# Redesigning a nanobody against a glucan-binding protein, one round at a time

The target is a glucan-binding protein from Eubacteriales; the sequence shown may be just one of its domains.

Target sequence: MVYYRWEQINNAWFAFDADGYAKEGFLFDANYNGWFYVDINSGMKTGWQQINGKWYYFNPVSDGRRGVMLADAWIDGWYVDKNGIWNGKEKNN

Starting nanobody, numbered sequentially along the chain: EVQLQASGGGFVQPGGSLRLSCAASGAISNVMAMGWFRQAPGKEREFVSAIVDGGGETHYYADSVKGRFTISRDNSKNTVYLQMNSLRAEDTATYYCAWIVVDSSGRLRTYWGQGTQVTVSS

A model of the two together, with the target as the first chain:
């Protein structure tokens, strides 16, 4: 099981491993049972993000799960697949 | 902010062709999609065609226009085009372009053009 220590620095969240190293990129945290994306400079990403040419959606709501990637879900009429990837599918189209 | 200007509409006989243009102005970045919708009098706005940029460019067409319409883009001009061939009376509508952009906070913004009239009549 992998989980991170999350620290808020200048209103941005960063993830640190058990050895204290800052982690970046796609990170799965077992405490949230979910994926996050962290930029080493700007921190945890929220909302729609283009990563390696693919669009993803990370929860922007400060509800205890901010930053968790949505998957197999409809967001404002757009579908992200089981891997969290937007395939361009529109609601009711 | 993004502003869209659609052009290229007009009168054409059945079987004719038109090419629509939609130029975007402003600093354009983080574009997820761009496309065309149309609305005939007394009808709901309907999807016509779109380009979706999910790391590769994918083109979508409504069934009613497949094989007759071709969507394309010129990124150097921030412009999307709709080549309409073999036009029919039922293609008569106001055509609207739309761009879907992601803002700095990760939220979607949809921008609409004012529309351009296409009339197909003998």
């Amino acid at each position: 099981m992998v989980y991170y220590r999350w620290e808020q620095i200048n209103n941005a969240w960063f993830a640190f491993d058990a050895d204290g190293y800052a982690k970046e990129g796609f990170l799965f945290d077992a405490n949230y049972n979910g994926w996050f994306y962290v930029d080493i400079n700007s921190g945890m990403k929220t909302g729609w993000q283009q990563i390696n040419g693919k669009w993803y959606y990370f929860n922007p709501v400060s509800d205890g799960r901010r930053g968790v990637m949505l998957a197999d879900a409809w967001i404002d009429g757009w579908y992200v697949d089981k891997n969290g990837i937007w395939n361009g599918k529109e609601k009711n189209n | 902010e993004v502003q869209l200007q659609a052009s290229g509409g007009g009168f054409v006989q059945p079987g004719g062709s038109l090419r629509l243009s939609c130029a975007a102005s402003g600093a354009i970045s983080n574009v997820m999609a761009m496309g065309w919708f149309r609305q005939a009098p007394g009808k709901e706005r309907e999807f016509v065609s779109a380009i979706v940029d999910g790391g590769g460019e994918t083109h979508y067409y409504a069934d009613s226009v497949k094989g007759r319409f071709t969507i394309s883009r010129d990124n150097s001009k921030n412009t999307v085009y709709l080549q309409m061939n073999s036009l029919r009376a039922e293609d008569t509508a106001t055509y609207y372009c739309a761009w879907i952009v992601v803002d700095s906070s990760g939220r979607l913004r949809t921008y609409w053009g004012q529309g351009t009239q296409v009339t197909v009549s003998s």

Everything below is computed, structures and outcomes alike: nobody has made or tested any of these nanobodies, and every binding effect is a prediction.

## I100->D

Isoleucine 100 sits in CDR3 of the starting nanobody, which serves as the first parent sequence. What happens when this greasy side chain becomes a negatively charged aspartate?

The mutant underperforms in silico, so the parent sequence stays as it was. Neither version gives a modelled complex dependable enough to read contacts from, so the structures can't say why.

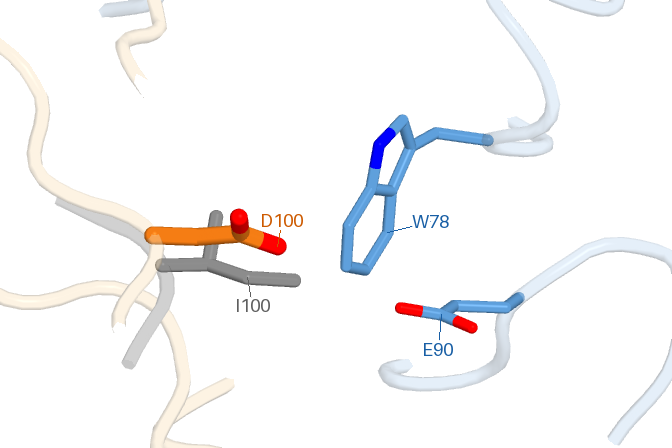
I100->D in close-up, with the old isoleucine in gray, the new aspartate in orange and the target's W78 and E90 in blue. Throughout, dashed lines are the polar contacts of just the one model drawn; the description keeps to bonds found in a majority of the models.

## L108->F

Leucine 108 lies further along CDR3. Could an aromatic ring do better here than a branched aliphatic chain?

By the model, the phenylalanine version is less likely to bind, and leucine stays. Both residues are hydrophobic, so the change is mainly one of size and shape. With no trustworthy placement on the target before or after, the cause stays open.

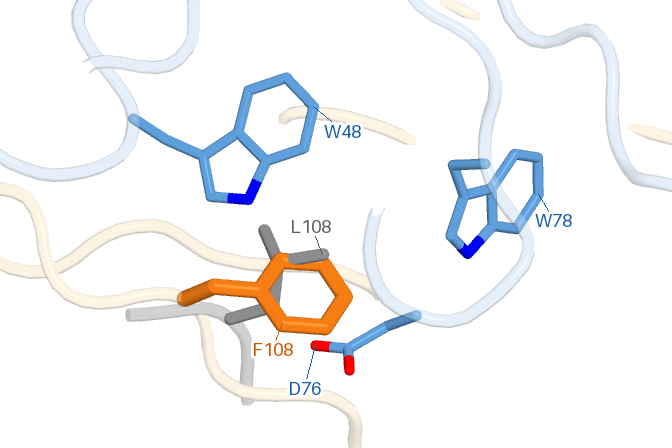
L108->F, drawn with the target's W48, D76 and W78.

## V52->W, G55->L, S105->H

This round adds bulk in three places: tryptophan for valine 52 and leucine for glycine 55, both in CDR2, and histidine for serine 105 in CDR3. Do larger side chains give the nanobody more to hold on with?

The modelled interface deteriorates, and none of the three mutations is kept. They were made together, so no single one can be blamed, and the predicted complex is still too uncertain to show what any of them touches.

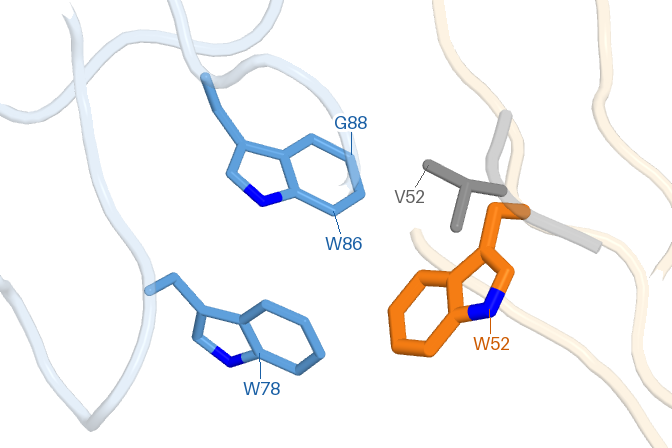
The V52->W change, with W78, W86 and G88 of the target.

## M32->L, D53->R, L108->K

Here methionine 32 in CDR1 becomes leucine, aspartate 53 in CDR2 becomes arginine, and leucine 108 in CDR3 becomes lysine. The first swap is mild; the other two reverse a charge and add one. Does the target favor a more positive binder?

Not in this combination: it underperforms in silico, and the parent sequence carries on unchanged. No reliable contacts exist on either side of the comparison, so the effects of the three can't be separated.

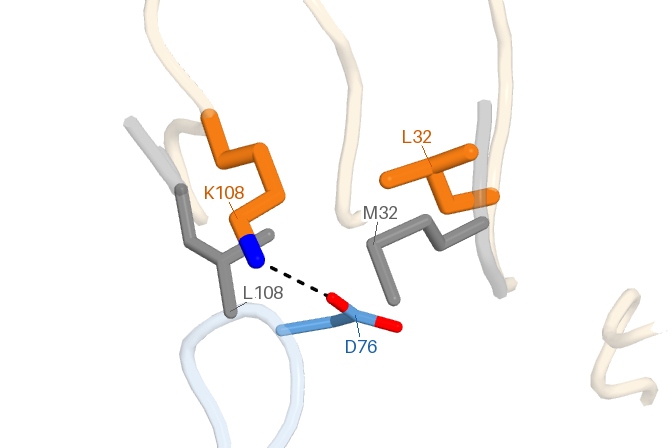
M32->L and L108->K, with the earlier binder laid onto the new pose and the target's D76 shown.

## N30->S, D53->E, L108->I

What about gentler substitutions? Asparagine 30 in CDR1 becomes the smaller, still polar serine; aspartate 53 becomes glutamate, keeping its charge on a longer chain; and leucine 108 becomes its isomer, isoleucine.

Even these conservative changes leave the nanobody less likely to bind, by the model. The parent sequence is retained. Similar chemistry is no guarantee of an equal result, though the unresolved interface hides which swap matters.

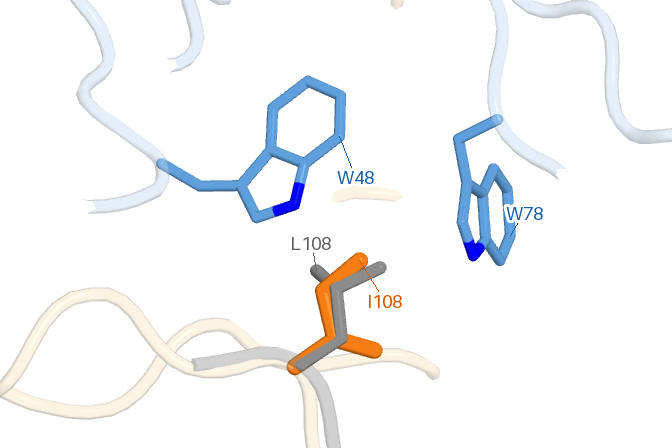
L108->I, alongside the target's W48 and W78.

## M32->L, G55->E, R109->V

Now leucine returns at position 32, glycine 55 in CDR2 gains a negative glutamate side chain, and arginine 109 in CDR3 gives up its positive charge for valine. Does shifting the charge balance this way help?

The trio falls behind the parent sequence in the predictions and is dropped. Once more there is no settled binding mode to explain it, and the mutations came as a set.

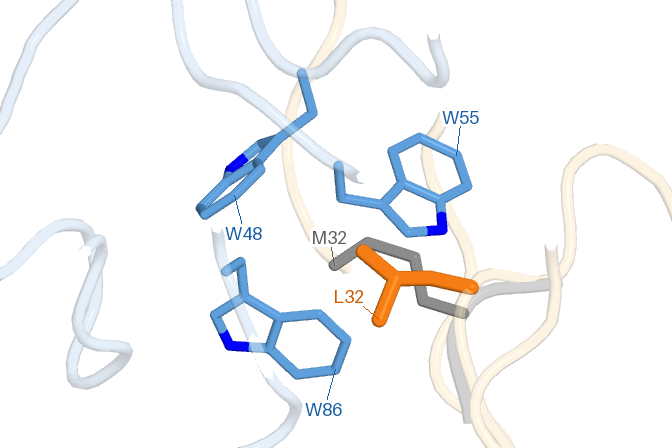
M32->L, shown with W48, W55 and W86 of the target.

## V52->K, G54->N, G106->T

This set puts a positive lysine at CDR2 position 52, a polar asparagine at 54 and a threonine at CDR3 position 106. Can polar and charged side chains find partners on the target?

The modelled interface improves, and all three mutations enter the parent sequence. Contacts can now be read. K52 lies against the target's W78, W86 and G88, hydrogen-bonds to the backbone of G88 and forms a salt bridge with E90. N54 rests on W86. T106 touches G47, its side chain hydrogen-bonds to the backbone of T46, and its own backbone pairs with that of W48. The opposite charges of K52 and E90 plausibly help, but the round doesn't isolate any one mutation.

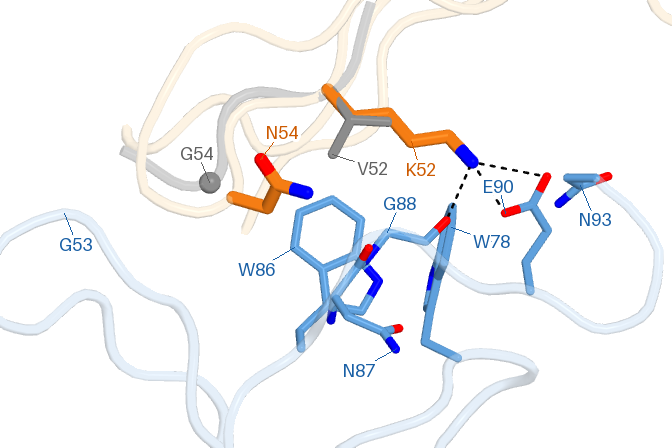
V52->K and G54->N, with target residues including W78, W86, G88 and E90.

## N30->F

In the new parent sequence, N30 in CDR1 sits against the target's W55. Would a phenylalanine make more of that aromatic neighbor?

It underperforms in silico, and asparagine stays. F30 still touches W55, and N54 even picks up a contact with G88, so the listed contacts don't explain the loss.

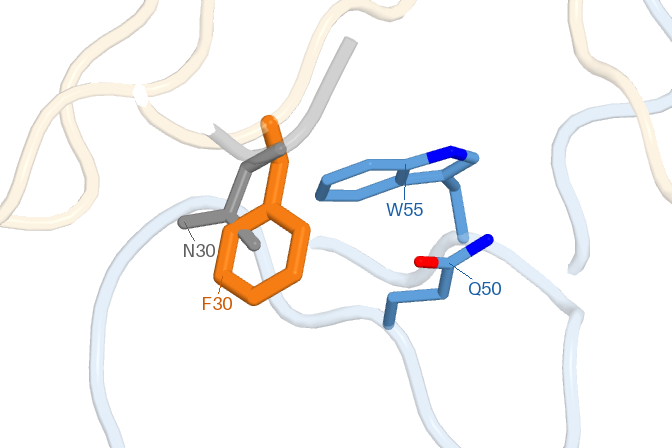
N30->F, next to the target's Q50 and W55.

## L108->M

L108 now packs against the target's W48 and W78. Can methionine, longer and more flexible but still hydrophobic, fill the same role?

The prediction is essentially a tie, so the parent sequence keeps leucine. M108 holds on to W78 and trades W48 for D76. Preserving the hydrophobic character may be why little changes.

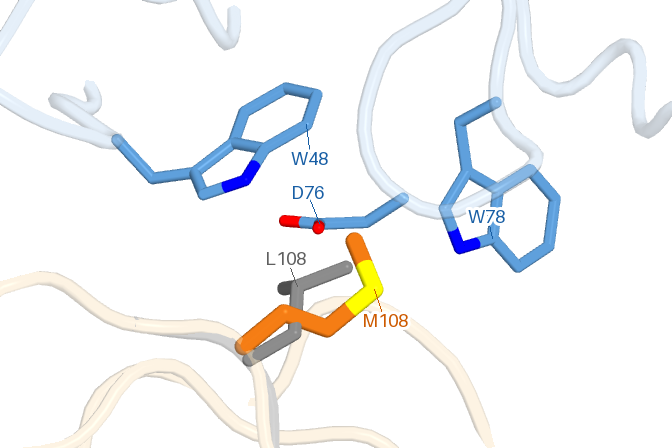
L108->M, with W48, D76 and W78 of the target.

## D53->N, G55->Y, L108->V

In the parent sequence, the side chain of D53 hydrogen-bonds to the target's Q50 and its backbone to W55, while the backbone of G55 pairs with that of G53. What if 53 becomes asparagine, 55 tyrosine and 108 valine?

The modelled interface deteriorates, and nothing is carried forward. N53 loses the bond to Q50 and keeps the one to W55. Y55 adds contacts with K54 and I85, V108 still touches W48 and W78, and N54 gains hydrogen bonds to the backbones of W55 and W86, while K52 lets go of W78. More is gained than lost, so the contacts don't account for the result.

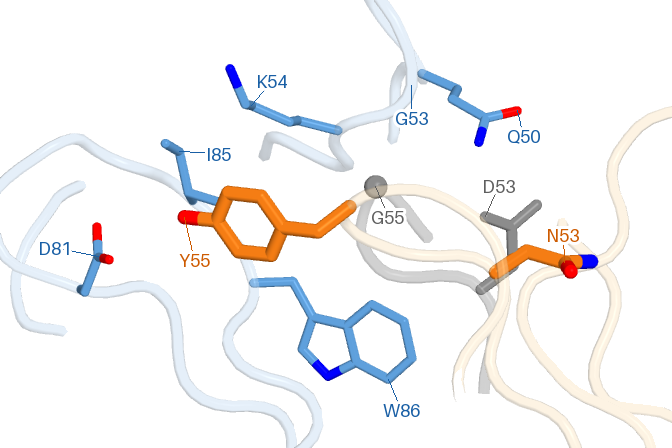
D53->N and G55->Y, with target residues including Q50, G53, K54 and I85.

## T106->S

Serine keeps threonine's hydroxyl but drops its methyl group. Is the hydroxyl enough at position 106?

It appears so: the two versions are predicted to perform about equally, and threonine remains in the parent sequence. S106 still touches G47 and keeps the backbone pairing with W48. Its side chain hydrogen-bonds to Q49 rather than to the backbone of T46, an exchange that may explain the even result.

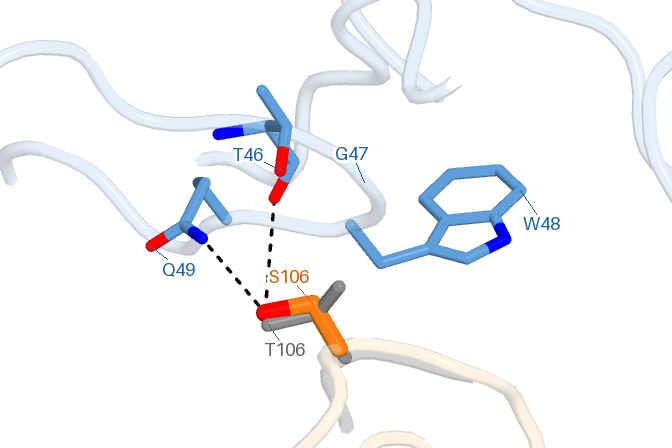
T106->S, beside the target's T46, G47, W48 and Q49.

## K52->V, N54->G, G55->E

Two of these mutations restore the starting residues, valine 52 and glycine 54; the third places glutamate at 55. Can CDR2 manage without its lysine and asparagine?

This version does far worse in the predictions, and the parent sequence stands. The readable complex disappears, and with it the contacts of K52 with W78, W86, G88 and E90 and of N54 with W86. Losing two polar side chains at once may be part of the reason, but the added glutamate can't be ruled out.

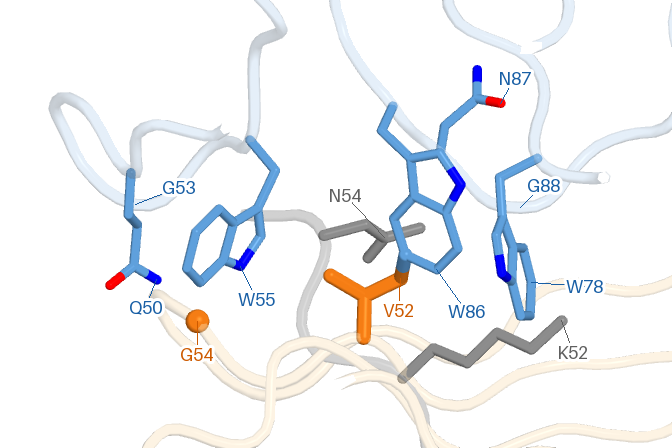
K52->V and N54->G, with target residues including W78, W86 and G88.

## N30->D, D53->G, I100->M

Next, asparagine 30 becomes a charged aspartate, aspartate 53 is cut back to glycine, and isoleucine 100, which packs on the target's W78, becomes methionine. Does the interface tolerate all three?

The modelled interface deteriorates sharply, and the parent sequence is kept. No dependable contacts survive. Glycine has no side chain with which to replace aspartate's, which may contribute, but the three changes can't be told apart.

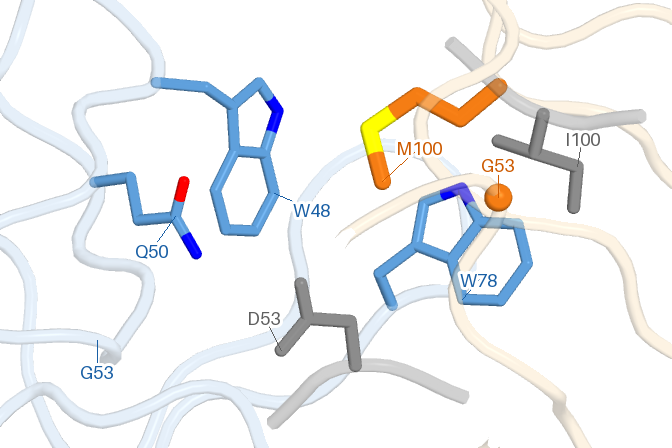
I100->M and D53->G, with the target's W48, Q50, G53 and W78.

## A50->R, K52->V, G55->S

Alanine 50 in CDR2 has no steady contact with the target. What if it becomes arginine while lysine 52 reverts to valine and glycine 55 becomes serine?

The trio outperforms the parent sequence in silico, and all three mutations are adopted. R50 packs on W78 and takes over the salt bridge with E90, while V52 still rests on W86 and G88. The side chain of S55 hydrogen-bonds to the backbones of N52 and G53. N54 and Y60 gain hydrogen bonds to the target's backbone, though D53 loses Q50 and L108 loses W78. Plausibly, valine suffices at 52 once arginine supplies the positive charge, but the mutations were not tested singly.

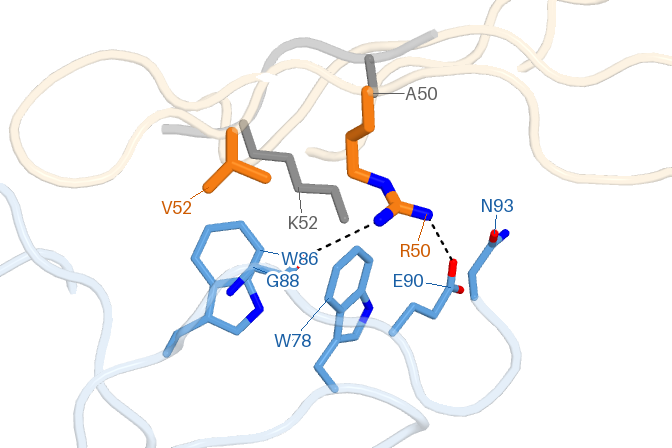
K52->V and A50->R, with target residues including W78, W86, G88 and E90.

## I100->D, on the new parent sequence

The very first mutation comes back in a changed setting. Does aspartate 100 fare differently now?

It does: the modelled interface improves, and D100 joins the parent sequence. It still packs on W78, as isoleucine did, and adds a salt bridge with the target's K91. A33 gains W78 and Y60 gains K89, while R50 gives up its salt bridge with E90. Because this mutation was made alone, the gain belongs to it, and the pairing of opposite charges is a likely reason.

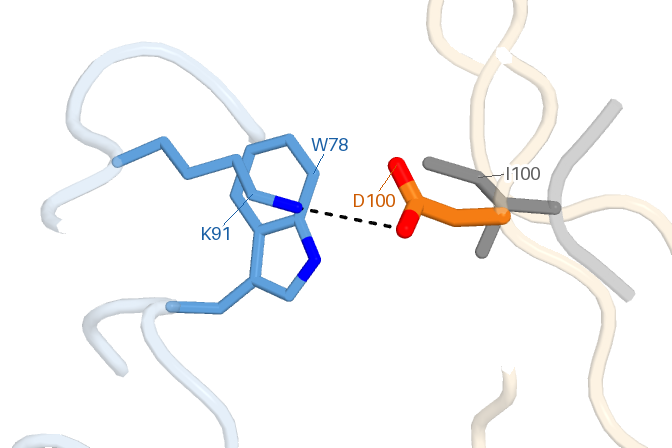
I100->D in the later parent sequence, with W78 and K91 of the target.

## M32->Y, V52->A, D100->G

M32 packs against the target's W48, W55 and W86, V52 against W86 and G88, and D100 pairs with K91. What if they become tyrosine, alanine and glycine?

The result is far less likely to bind, by the model, and the parent sequence is unchanged. No reliable interface remains. Glycine cannot form the salt bridge with K91, which may matter, but the other two changes could weigh as much.

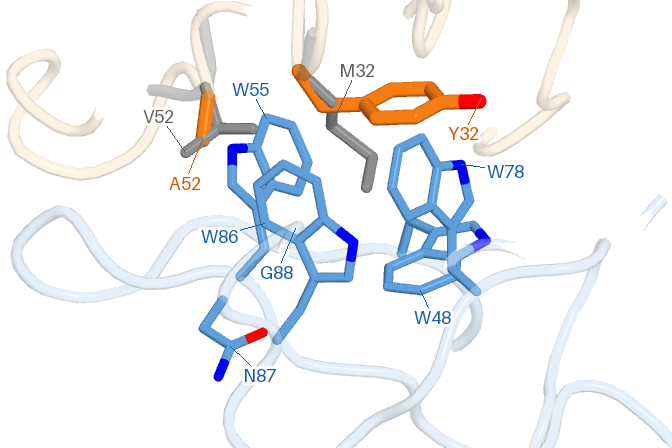
M32->Y and V52->A, with the variant laid onto the earlier pose and target residues including W48, W55 and W86.

## R50->W, S55->L, D100->M

Could hydrophobic side chains replace the polar ones at 50, 55 and 100?

The modelled interface deteriorates badly, and the parent sequence holds. W50 and M100 both still pack on W78, M100 adds W86, and L55 touches K54. Gone are R50's hydrogen bond to the backbone of G88 and D100's salt bridge with K91. Greasy contact probably doesn't make up for those polar links, though the three mutations share the blame.

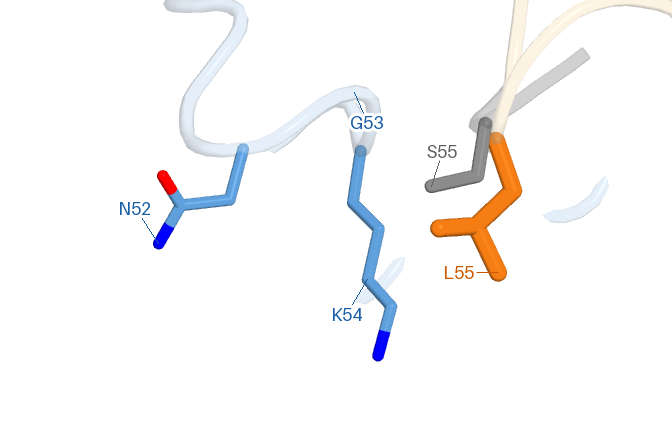
S55->L, with the target's N52, G53 and K54.

## The sequence that comes out ahead

The overall best is the parent sequence that gained D100. It differs from the starting nanobody by A50->R, G54->N, G55->S, I100->D and G106->T, and is predicted to be far better, with moderate confidence in its modelled interface.

Best sequence: EVQLQASGGGFVQPGGSLRLSCAASGAISNVMAMGWFRQAPGKEREFVSRIVDNSGETHYYADSVKGRFTISRDNSKNTVYLQMNSLRAEDTATYYCAWDVVDSSTRLRTYWGQGTQVTVSS

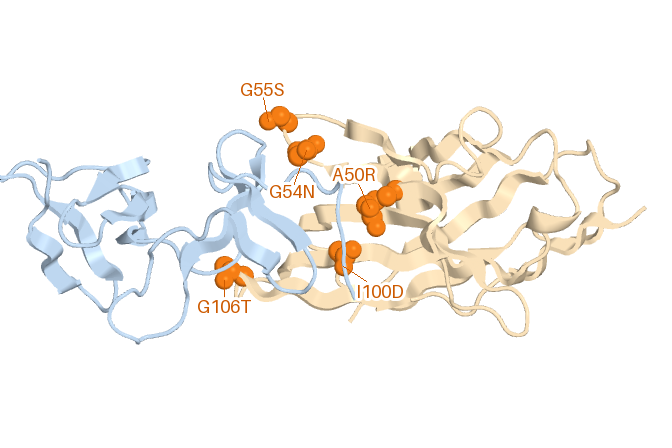
The whole final complex, with the target in pale blue, the binder in pale orange and the side chains that differ from the start as orange spheres.

## What this target wants from a binder

The predictions favor a binder that covers the target's tryptophans and also answers the polar and charged groups around them.

In CDR1, keep M32, which spans W48, W55 and W86; leucine and tyrosine appeared only in losing combinations. Keep N30 too, since phenylalanine alone was worse.

In CDR2, the favored set is arginine at 50, valine at 52, asparagine at 54 and serine at 55. Valine's success at 52 seems to depend on its neighbors. At 55, leucine, glutamate and tyrosine all featured in losing sets, so a small residue looks safer. Every replacement of D53 also came in a losing set.

In CDR3, aspartate at 100 suits K91, but only in the later parent sequence: the same mutation lost ground at the start. Position 106 wants a small hydroxyl side chain, threonine or serine. Position 108 accepts leucine or methionine; phenylalanine alone was worse, and isoleucine, valine and lysine lost in company.

What to avoid, on this evidence, is trading the polar residues at 50 and 100 for purely greasy ones, or judging a mutation apart from the sequence around it.